Target, a bacterial RNA polymerase sigma-70 region 2 domain-containing protein: MAKKKDEDLIPLVLANSEVFGVIIDRYNEALARYIRRLTRVDEDEIKDILQEIFIKIYRNLNDFDHSLKFSSWIYRIAHNQVIDYWRRSRSRPMTAVDPDDGFWSSLADELDLEKEIGRQEFGSQVRLLIDELSGDYRAVIILRFLEEKDYQEISDIMKKPLGTVATLINRAKKKLKTLAEQKGLSNQ

Starting design, a 67-residue minibinder: RRDREKANEVRNEILAFPGEPILPESTLRSAKRFASGFDGEERDAFERYLIILVDNDDHIMQVLKVL

Predicted structure:
């Protein structure tokens, strides 16, 4: 049986709001994963953020920009909601458009806990490197490699020109390589 | 640390094919075998390790798809 495309669900949802549950079922796990990758918030906070995301999707469904993939439009809403959530929850007031990494750096600092012998495991060091990136750099790395989005999808999600996305990915990869060298991870 | 050495061996196997658009199946199987049995944190760490240290983005994506 062929599954209905997301875009074909829009008029069905507008006619019967219970059909929106299909969209929730399709995207809930993917968006939770994306939020978890962007931030290190707990599962209760992820659920709160997801609830706000789906409310925004539902309320704006009639305004969906048909020049986009529906998945890119949904990820755009999710991306912006994560930034809004952190702005409202008292972290640094700046967002992904500000490359100041104070917001993202404070999250990484919370992960550097000494609970054992006092030495970080290799896996922890590797995970923290991406968390040391500024918001835009971190987002493009996550979207490109972990969410497997192509450059056009990332451009649509972040509302940035294709050339800007390419530049951000290149700079983010160079920054990661420099951080890895400083921590001795690349010279084994 | 053994995990770092093993991860670096997989990375070096990938880097042996810098001009190839498609990695050999044997290389992809080696990466999958190394990641077999990883819990979520170990898999996440290995994926990020490849993202950070493999220069060819298409190779990164090929490996991530089989993990």
């Amino acid at each position: 049986m062929a599954k209905k495309k997301d875009e074909d669900l829009i008029p069905l949802v507008l006619a019967n709001s219970e059909v929106f549950g299909v969209i929730i079922d399709r995207y809930n796990e993917a968006l939770a994963r994306y939020i978890r990758r962007l931030t290190r918030v707990d599962e209760d906070e992820i659920k709160d953020i997801l609830q706000e995301i789906f409310i925004k999707i539902y309320r704006n469904l009639n305004d969906f920009d048909h020049s986009l993939k529906f998945s890119s439009w949904i990820y755009r809403i999710a991306h912006n909601q994560v930034i809004d959530y952190w702005r409202r929850s008292r972290s640094r007031p700046m967002t992904a458009v500000d490359p100041d990494d104070g917001f993202w750096s404070s999250l990484a600092d919370e992960l550097d806990l000494e609970k054992e012998i006092g030495r970080q495991e290799f896996g922890s060091q590797v995970r923290l490197l991406i968390d040391e990136l500024s918001g835009d750099y971190r987002a493009v790395i996550i979207l490109r490699f972990l969410e497997e989005k192509d450059y056009q999808e990332i451009s649509d999600i972040m509302k940035k020109p294709l050339g800007t996305v390419a530049t951000l990915i290149n700079r983010a990869k160079k920054k990661l390589k420099t951080l890895a060298e400083q921590k001795g991870l690349s010279n084994q | 640390r053994r995990d770092r050495e093993k991860a670096n061996e997989v990375r070096n196997e990938i880097l042996a094919f810098p001009g190839e658009p498609i990695l050999p199946e044997s290389t992809l199987r080696s990466a999958k075998r190394f990641a077999s049995g990883f819990d979520g944190e170990e898999r996440d760490a290995f994926e990020r390790y490849l993202i950070i240290l493999v220069d060819n983005d298409d190779h990164i994506m090929q490996v991530l798809k089989v993990l």

The site is mostly helical, with nonpolar target residues such as Phe122, Val126, Phe145, Leu146 and Leu176 lying among charged ones such as Arg127, Arg144, Glu148 and Lys173. The starting design, which serves as the first lead, meets it mainly through helices 1, 3 and 4. All structures and binding outcomes here are computed predictions, untested by experiment.

## Mutant 1: I52Y, D55G, M61I

Binder Ile52 rests on target Leu129 and Leu176, loop residue Asp55 grazes Lys173 and Lys177, and Met61 lies against Arg144, Phe145 and Glu148. What happens when I52Y, D55G and M61I are combined?

Result: The mutant scores far below the starting design, and its position on the target cannot be modelled reliably. Crowding by tyrosine, a looser loop or the loss of methionine's reach could each contribute.

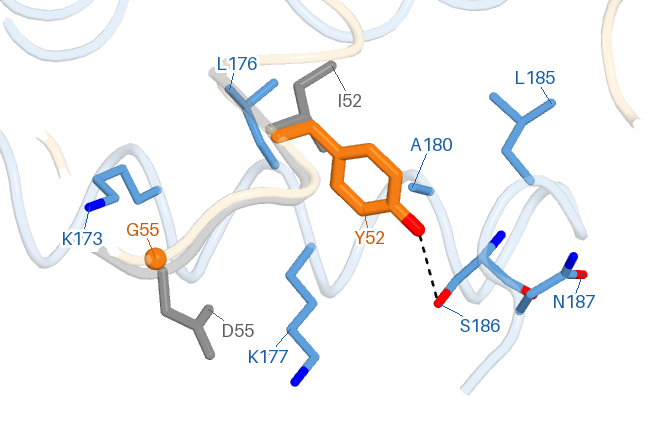
Binder mutations I52Y and D55G, with old side chains in gray, new in orange, and target residues including Lys173, Leu176 and Lys177 in blue. In every panel, a dashed line is a polar contact in that particular model; the text counts only contacts that most of the models share.

## Mutant 2: R48M, Y49R, I51H

On binder helix 3, Arg48 contacts target Arg127 and Ile130 and pairs with Asp131. Tyr49 meets target Phe122 and Val126, while Ile51 meets Phe145, Leu146 and Lys173. How do R48M, Y49R and I51H fare together?

Result: They are predicted to diminish binding sharply, and no dependable bound arrangement emerges. Placing polar groups against nonpolar surface is a plausible cause, though no single mutation can be blamed.

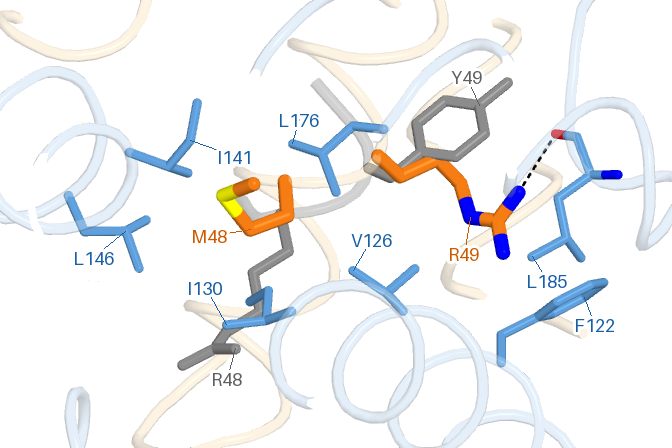
R48M and Y49R, with target residues including Phe122, Val126 and Ile130.

## Mutant 3: E41D

Binder Glu41, on helix 3, only brushes target Arg127. What does shortening it with E41D do?

Result: The mutant scores about level with the starting design and is not kept. Aspartate retains the charge and the marginal contact, which may be why little changes.

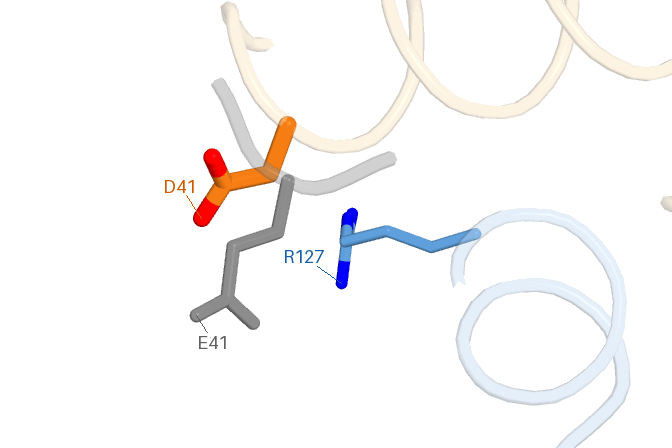
E41D beside target Arg127.

## Mutant 4: D44S

One turn along, binder Asp44 also makes only glancing contact with target Arg127. What follows when D44S removes its charge?

Result: This mutant is inferior to the starting design by the score and has no reliable placement on the target. The acid may help attract a positively charged region, but its faint contact does not explain the loss.

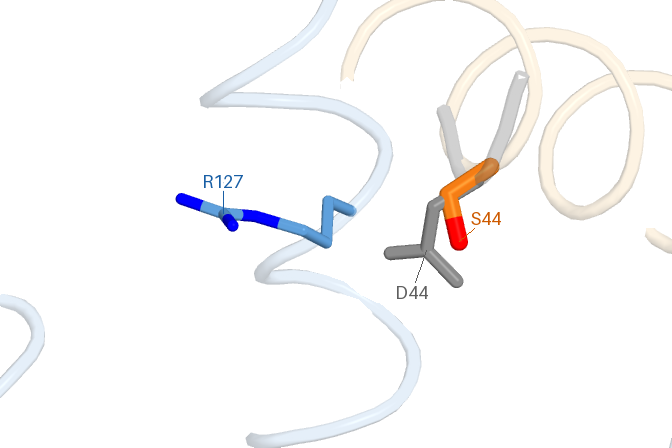
D44S beside target Arg127.

## Mutant 5: L64I

Binder Leu64, on helix 4, sits against target Phe145. How does L64I, which moves the side chain's branch point, compare?

Result: It is predicted to bind better and becomes the current lead. Ile64 keeps target Phe145 and adds Glu148. Elsewhere, binder Arg48 gains packing against target Val126 and Leu146 while losing a hydrogen bond to the Arg127 backbone. Since both residues are nonpolar, shape is the likely difference.

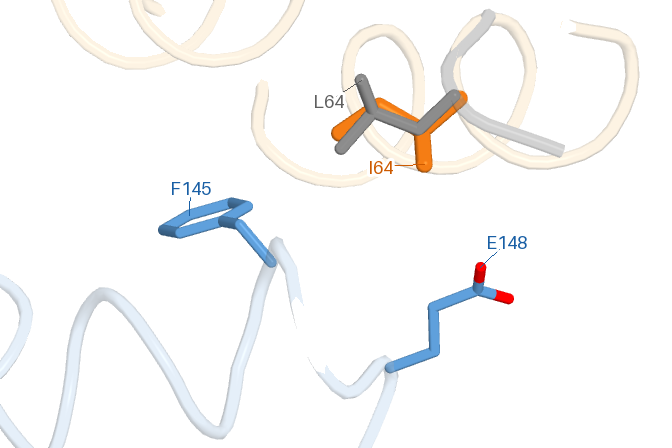
L64I with target Phe145 and Glu148.

## Mutant 6: V54L

In the loop after binder helix 3, Val54 hydrogen bonds to target Lys173 through its backbone. What is the effect of enlarging the side chain with V54L?

Result: The mutant scores below the current lead and is dropped. The backbone bond survives, while binder Ile64 loses target Glu148 and binder Arg4 gains Leu185. These distant changes suggest a small repositioning, but there is no clear local cause.

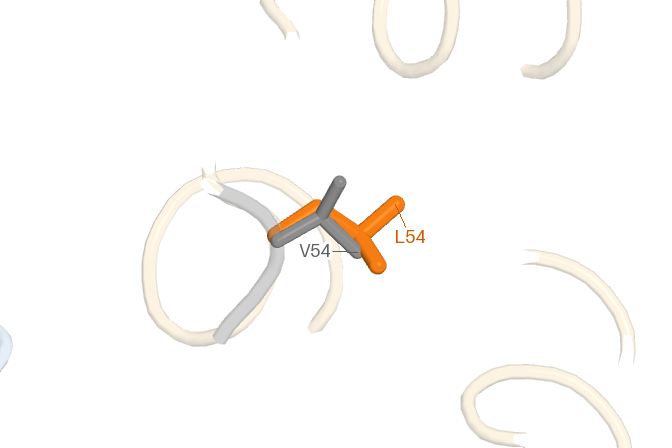
V54L, with no target residue near enough to be drawn.

## Mutant 7: E47I

Binder Glu47, on helix 3, lies against target Leu146. What comes of E47I, which trades an acid for a branched hydrocarbon?

Result: The mutation is predicted to boost binding and is carried forward with L64I. Ile47 still touches target Leu146, probably making a more suitable neighbour for that nonpolar side chain. Nearby, binder Arg43 gains a salt bridge to target Glu148, although binder Glu42 loses one to Arg119.

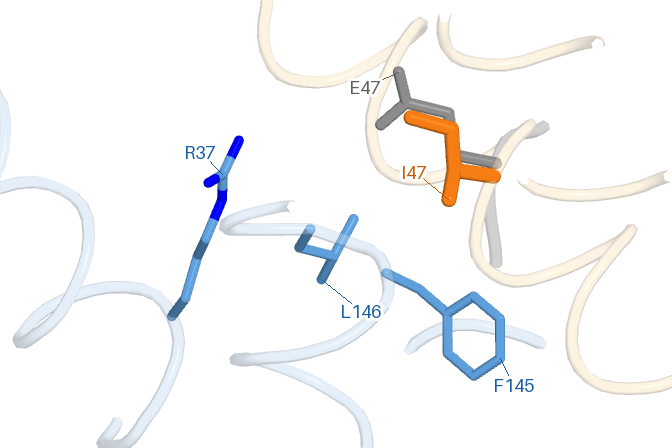
E47I with target Arg37, Phe145 and Leu146.

## Mutant 8: D57E

On binder helix 4, Asp57 touches target Phe145 and forms a salt bridge with Lys173. How does the longer acid of D57E perform?

Result: Predicted binding is essentially unchanged, so the current lead stays. Glu57 keeps target Phe145, hydrogen bonds to Tyr151 and pairs with Arg144 in place of Lys173. The gains and losses appear to cancel.

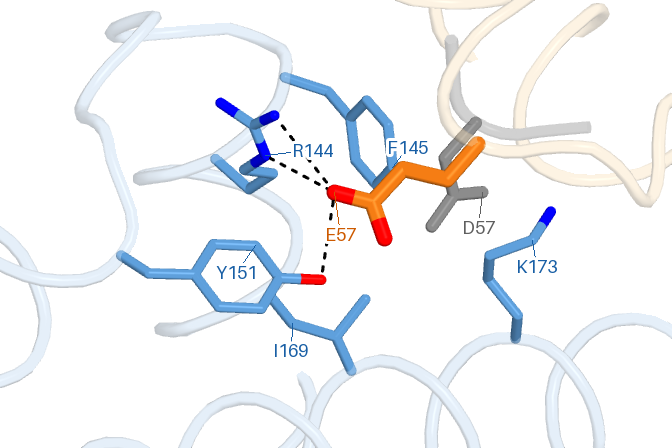
D57E with target residues including Arg144, Tyr151 and Lys173.

## Mutant 9: M61Q

Binder Met61, on helix 4, spans target Arg144, Phe145 and Glu148. What happens when M61Q introduces a polar side chain of similar length?

Result: The mutant is predicted to bind far worse than the current lead. The binder shifts on the target, and Gln61 retains only Arg144. An amide is probably a poor substitute for methionine's nonpolar tip beside the ring of target Phe145.

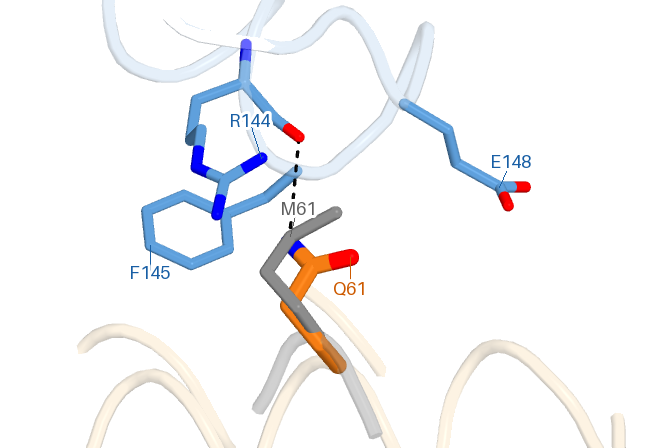
M61Q with target Arg144, Phe145 and Glu148.

## Mutant 10: M61R

The current lead still has Met61 against target Arg144, Phe145 and Glu148. What if M61R puts a positive charge there?

Result: By the score, this mutant is far inferior and is set aside. Arg61 contacts target Arg144 and Phe145 and hydrogen bonds to the Arg144 backbone. However, it also brings like charges close together, and that repulsion may outweigh the new bond.

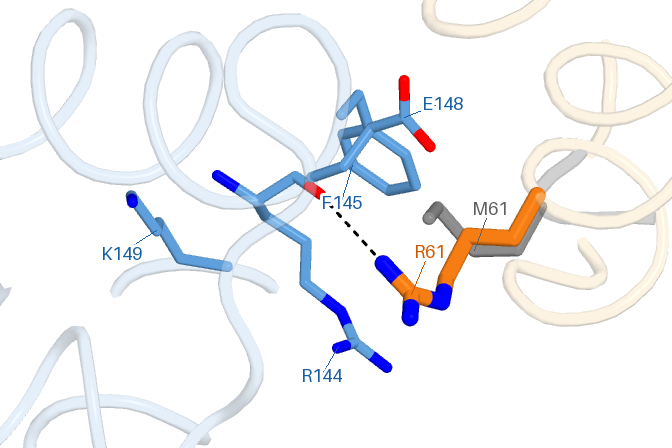
M61R with target Arg144, Phe145, Glu148 and Lys149.

## Mutant 11: R48I, L53N, D57E

On helix 3, binder Arg48 touches target Ile130, Leu146 and the similarly charged Arg127, while Leu53 touches Ser186. On helix 4, binder Asp57 meets target Phe145 and Lys173. What do R48I, L53N and D57E do together?

Result: The combination is superior by the score and becomes the current lead. Ile48 nestles against target Val126, Arg127 and Ile130, and Asn53 skims Asn187. Glu57 forms salt bridges with target Arg144 and Lys173 and hydrogen bonds to Tyr151. Relief of repulsion at position 48 may contribute, but the credit cannot be divided, and D57E alone is neutral in mutant 8.

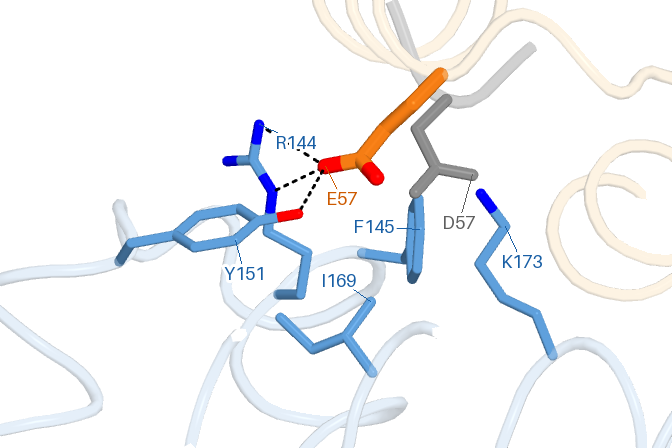
D57E with target Arg144, Phe145, Tyr151, Ile169 and Lys173.

## Mutant 12: I51F

Binder Ile51, on helix 3, contacts target Phe145 and Lys173. How does the aromatic ring of I51F fare?

Result: It scores about the same as the current lead and is not adopted. Phe51 additionally reaches target Ile141, Ile169 and Leu176, but binder Glu57 loses its salt bridge to Lys173 and binder Tyr49 its hydrogen bond to Asn187. The wider packing may only offset those losses.

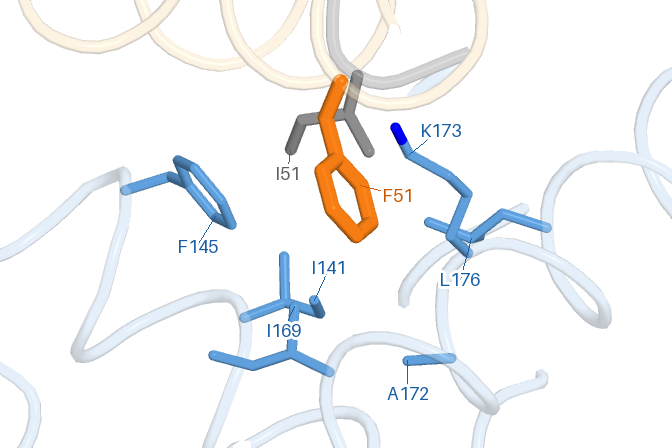
I51F with target residues including Ile141, Phe145, Ile169 and Leu176.

## Mutant 13: D44W

In the current lead, Asp44 on helix 3 forms salt bridges with target Arg37 and Arg127 and touches Leu146. What does the bulky replacement D44W do?

Result: The mutant is predicted to bind about equally well, and Asp44 stays. Trp44 lies against target Arg37, Arg127, Ile130, Ile142 and Leu146. Its broad surface may compensate for the missing charge in a way that the small serine of mutant 4 cannot, though the backgrounds differ.

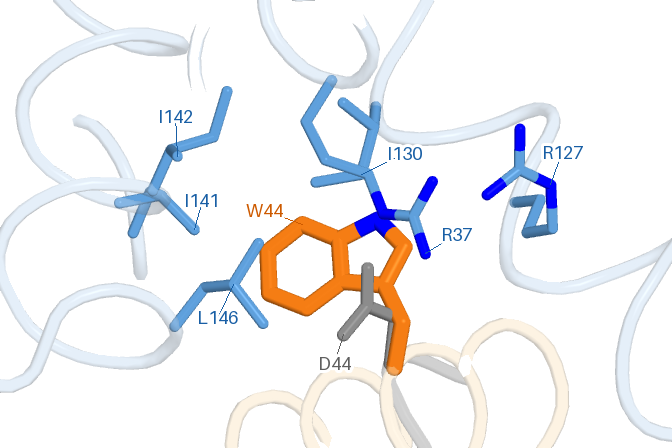
D44W with target residues including Arg37, Arg127, Ile130 and Leu146.

## Mutant 14: R4K

Binder Arg4, on helix 1, leans on target Phe122. How does R4K, another long positive side chain, compare?

Result: The two are roughly tied by the score, so Arg4 remains. Lys4 also leans on target Phe122, suggesting that either side chain can supply this contact.

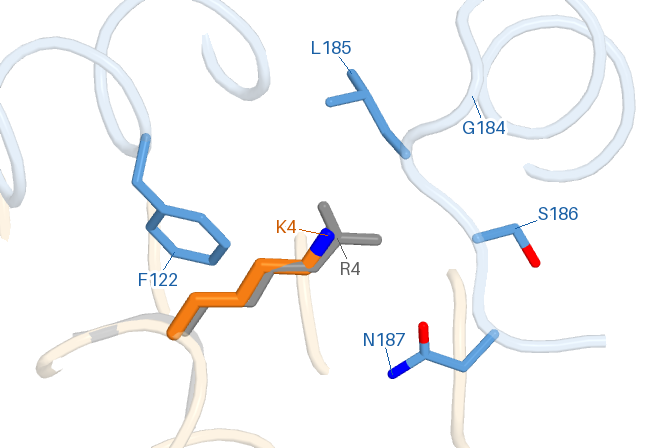
R4K with target Phe122 and the stretch from Gly184 to Asn187.

## Mutant 15: M61W

Binder Met61 now contacts target Arg144 and Phe145 from helix 4. What happens when M61W installs a large aromatic group?

Result: The mutation is predicted to diminish binding and is not kept. Trp61 touches target Arg144 and Glu148 but misses Phe145, while binder Lys65 gains a salt bridge to Glu148. Taken with glutamine and arginine, this suggests that the position suits a side chain that is both slender and nonpolar.

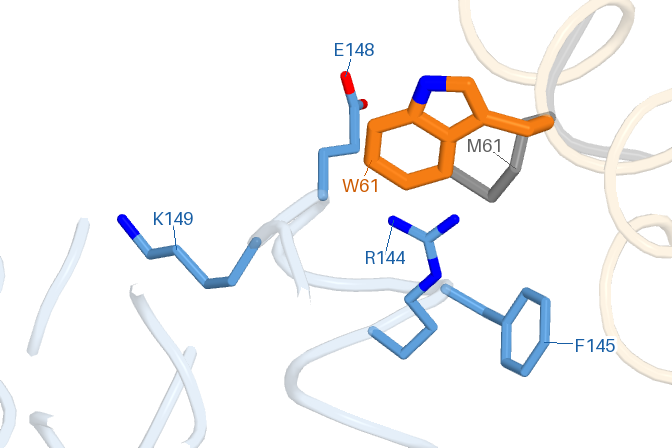
M61W with target Arg144, Phe145, Glu148 and Lys149.

## Mutant 16: E57I

Binder Glu57, on helix 4, pairs with target Arg144 and Lys173, hydrogen bonds to Tyr151 and touches Phe145. What is the effect of making it nonpolar with E57I?

Result: Predicted binding holds about steady, and Glu57 is retained. Ile57 gives up those polar bonds but packs against target Phe145 and Lys173, while the backbones of binder Ile51 and Val54 gain hydrogen bonds to Lys173. The salt bridges therefore seem replaceable.

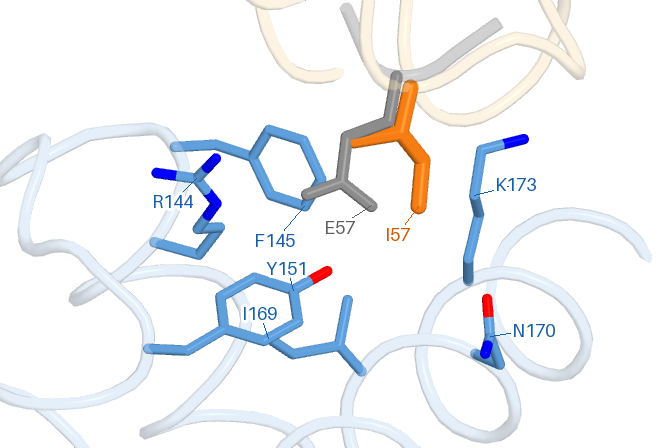
E57I with target residues including Arg144, Phe145, Tyr151 and Lys173.

## Mutant 17: R11V

Binder Arg11, on helix 1, scarcely reaches Asn187 and Gln188 at the target's C terminus. What follows from the smaller, uncharged side chain of R11V?

Result: The mutant scores above the current lead and replaces it. Val11 only brushes target Asn187, but binder Arg4 now contacts Leu185 and hydrogen bonds to the backbones of Gly184 and Ser186. Binder Tyr49 loses its hydrogen bond to Asn187. The benefit may be indirect, with the smaller residue letting the target's tail settle against helix 1.

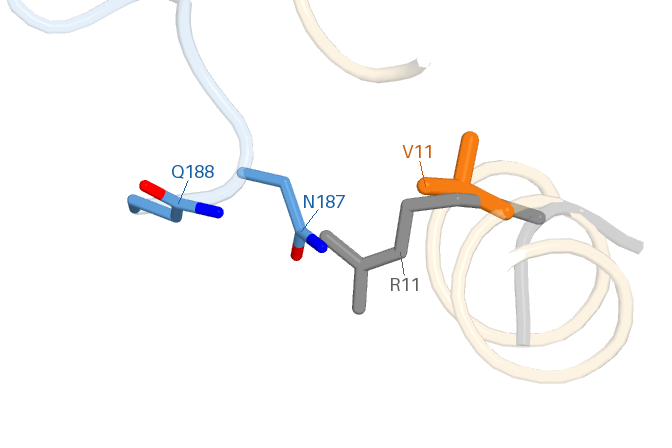
R11V with target Asn187 and Gln188.

## Mutant 18: I52V

Binder Ile52, on helix 3, meets target Leu176, Lys177 and Ala180. What does trimming a carbon with I52V do?

Result: The mutant is on a par with the current lead by the score and is not carried forward. Val52 loses target Lys177 but keeps Leu176 and Ala180, which may be the more useful part of the packing.

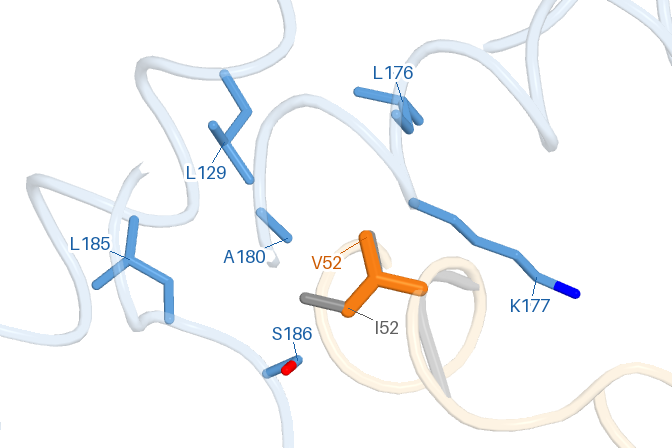
I52V with target residues including Leu176, Lys177 and Ala180.

## Which design ranks highest?

The best design carries R11V, E47I, R48I, L53N, D57E and L64I. It is predicted to bind far better than the starting design, and its interface is modelled with confidence.

Final sequence: RRDREKANEVVNEILAFPGEPILPESTLRSAKRFASGFDGEERDAFIIYLIINVDNEDHIMQVIKVL

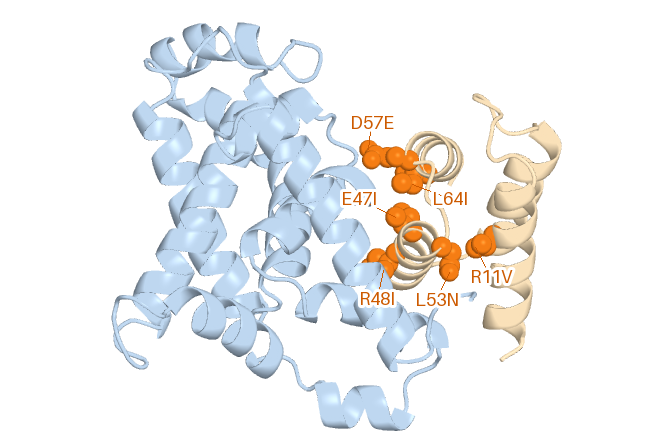
The whole final complex, with the target in pale blue, the binder in pale orange and side chains that differ from the start as orange spheres.

## What does this target want from a binder?

The predictions favor a largely nonpolar face on binder helix 3. Ile47 covers target Phe145 and Leu146, Ile48 meets Val126 and Ile130, and Tyr49 meets Phe122. Binder Ile51 rests on target Phe145, and Ile52 on Leu176 and Ala180. Phenylalanine at 51 and valine at 52 are tolerated without gain.

Binder helix 4 surrounds target Phe145 with Ile60, Met61 and Ile64. Position 61 shows the clearest preference, for flexible, nonpolar methionine, and isoleucine is favored over leucine at 64.

Around this core there is more freedom. Binder position 57 accepts an acid or isoleucine, 44 aspartate or tryptophan, 41 either acid, and 4 arginine or lysine. Near the target's tail, valine is favored over arginine at binder position 11.

The predictions argue against glutamine, arginine or tryptophan at binder position 61, serine at 44 and leucine at 54. They also disfavor I52Y with D55G and M61I, and R48M with Y49R and I51H, although those mutations are judged only as groups. Extra contacts alone do not reliably improve predicted binding, particularly when they displace existing ones.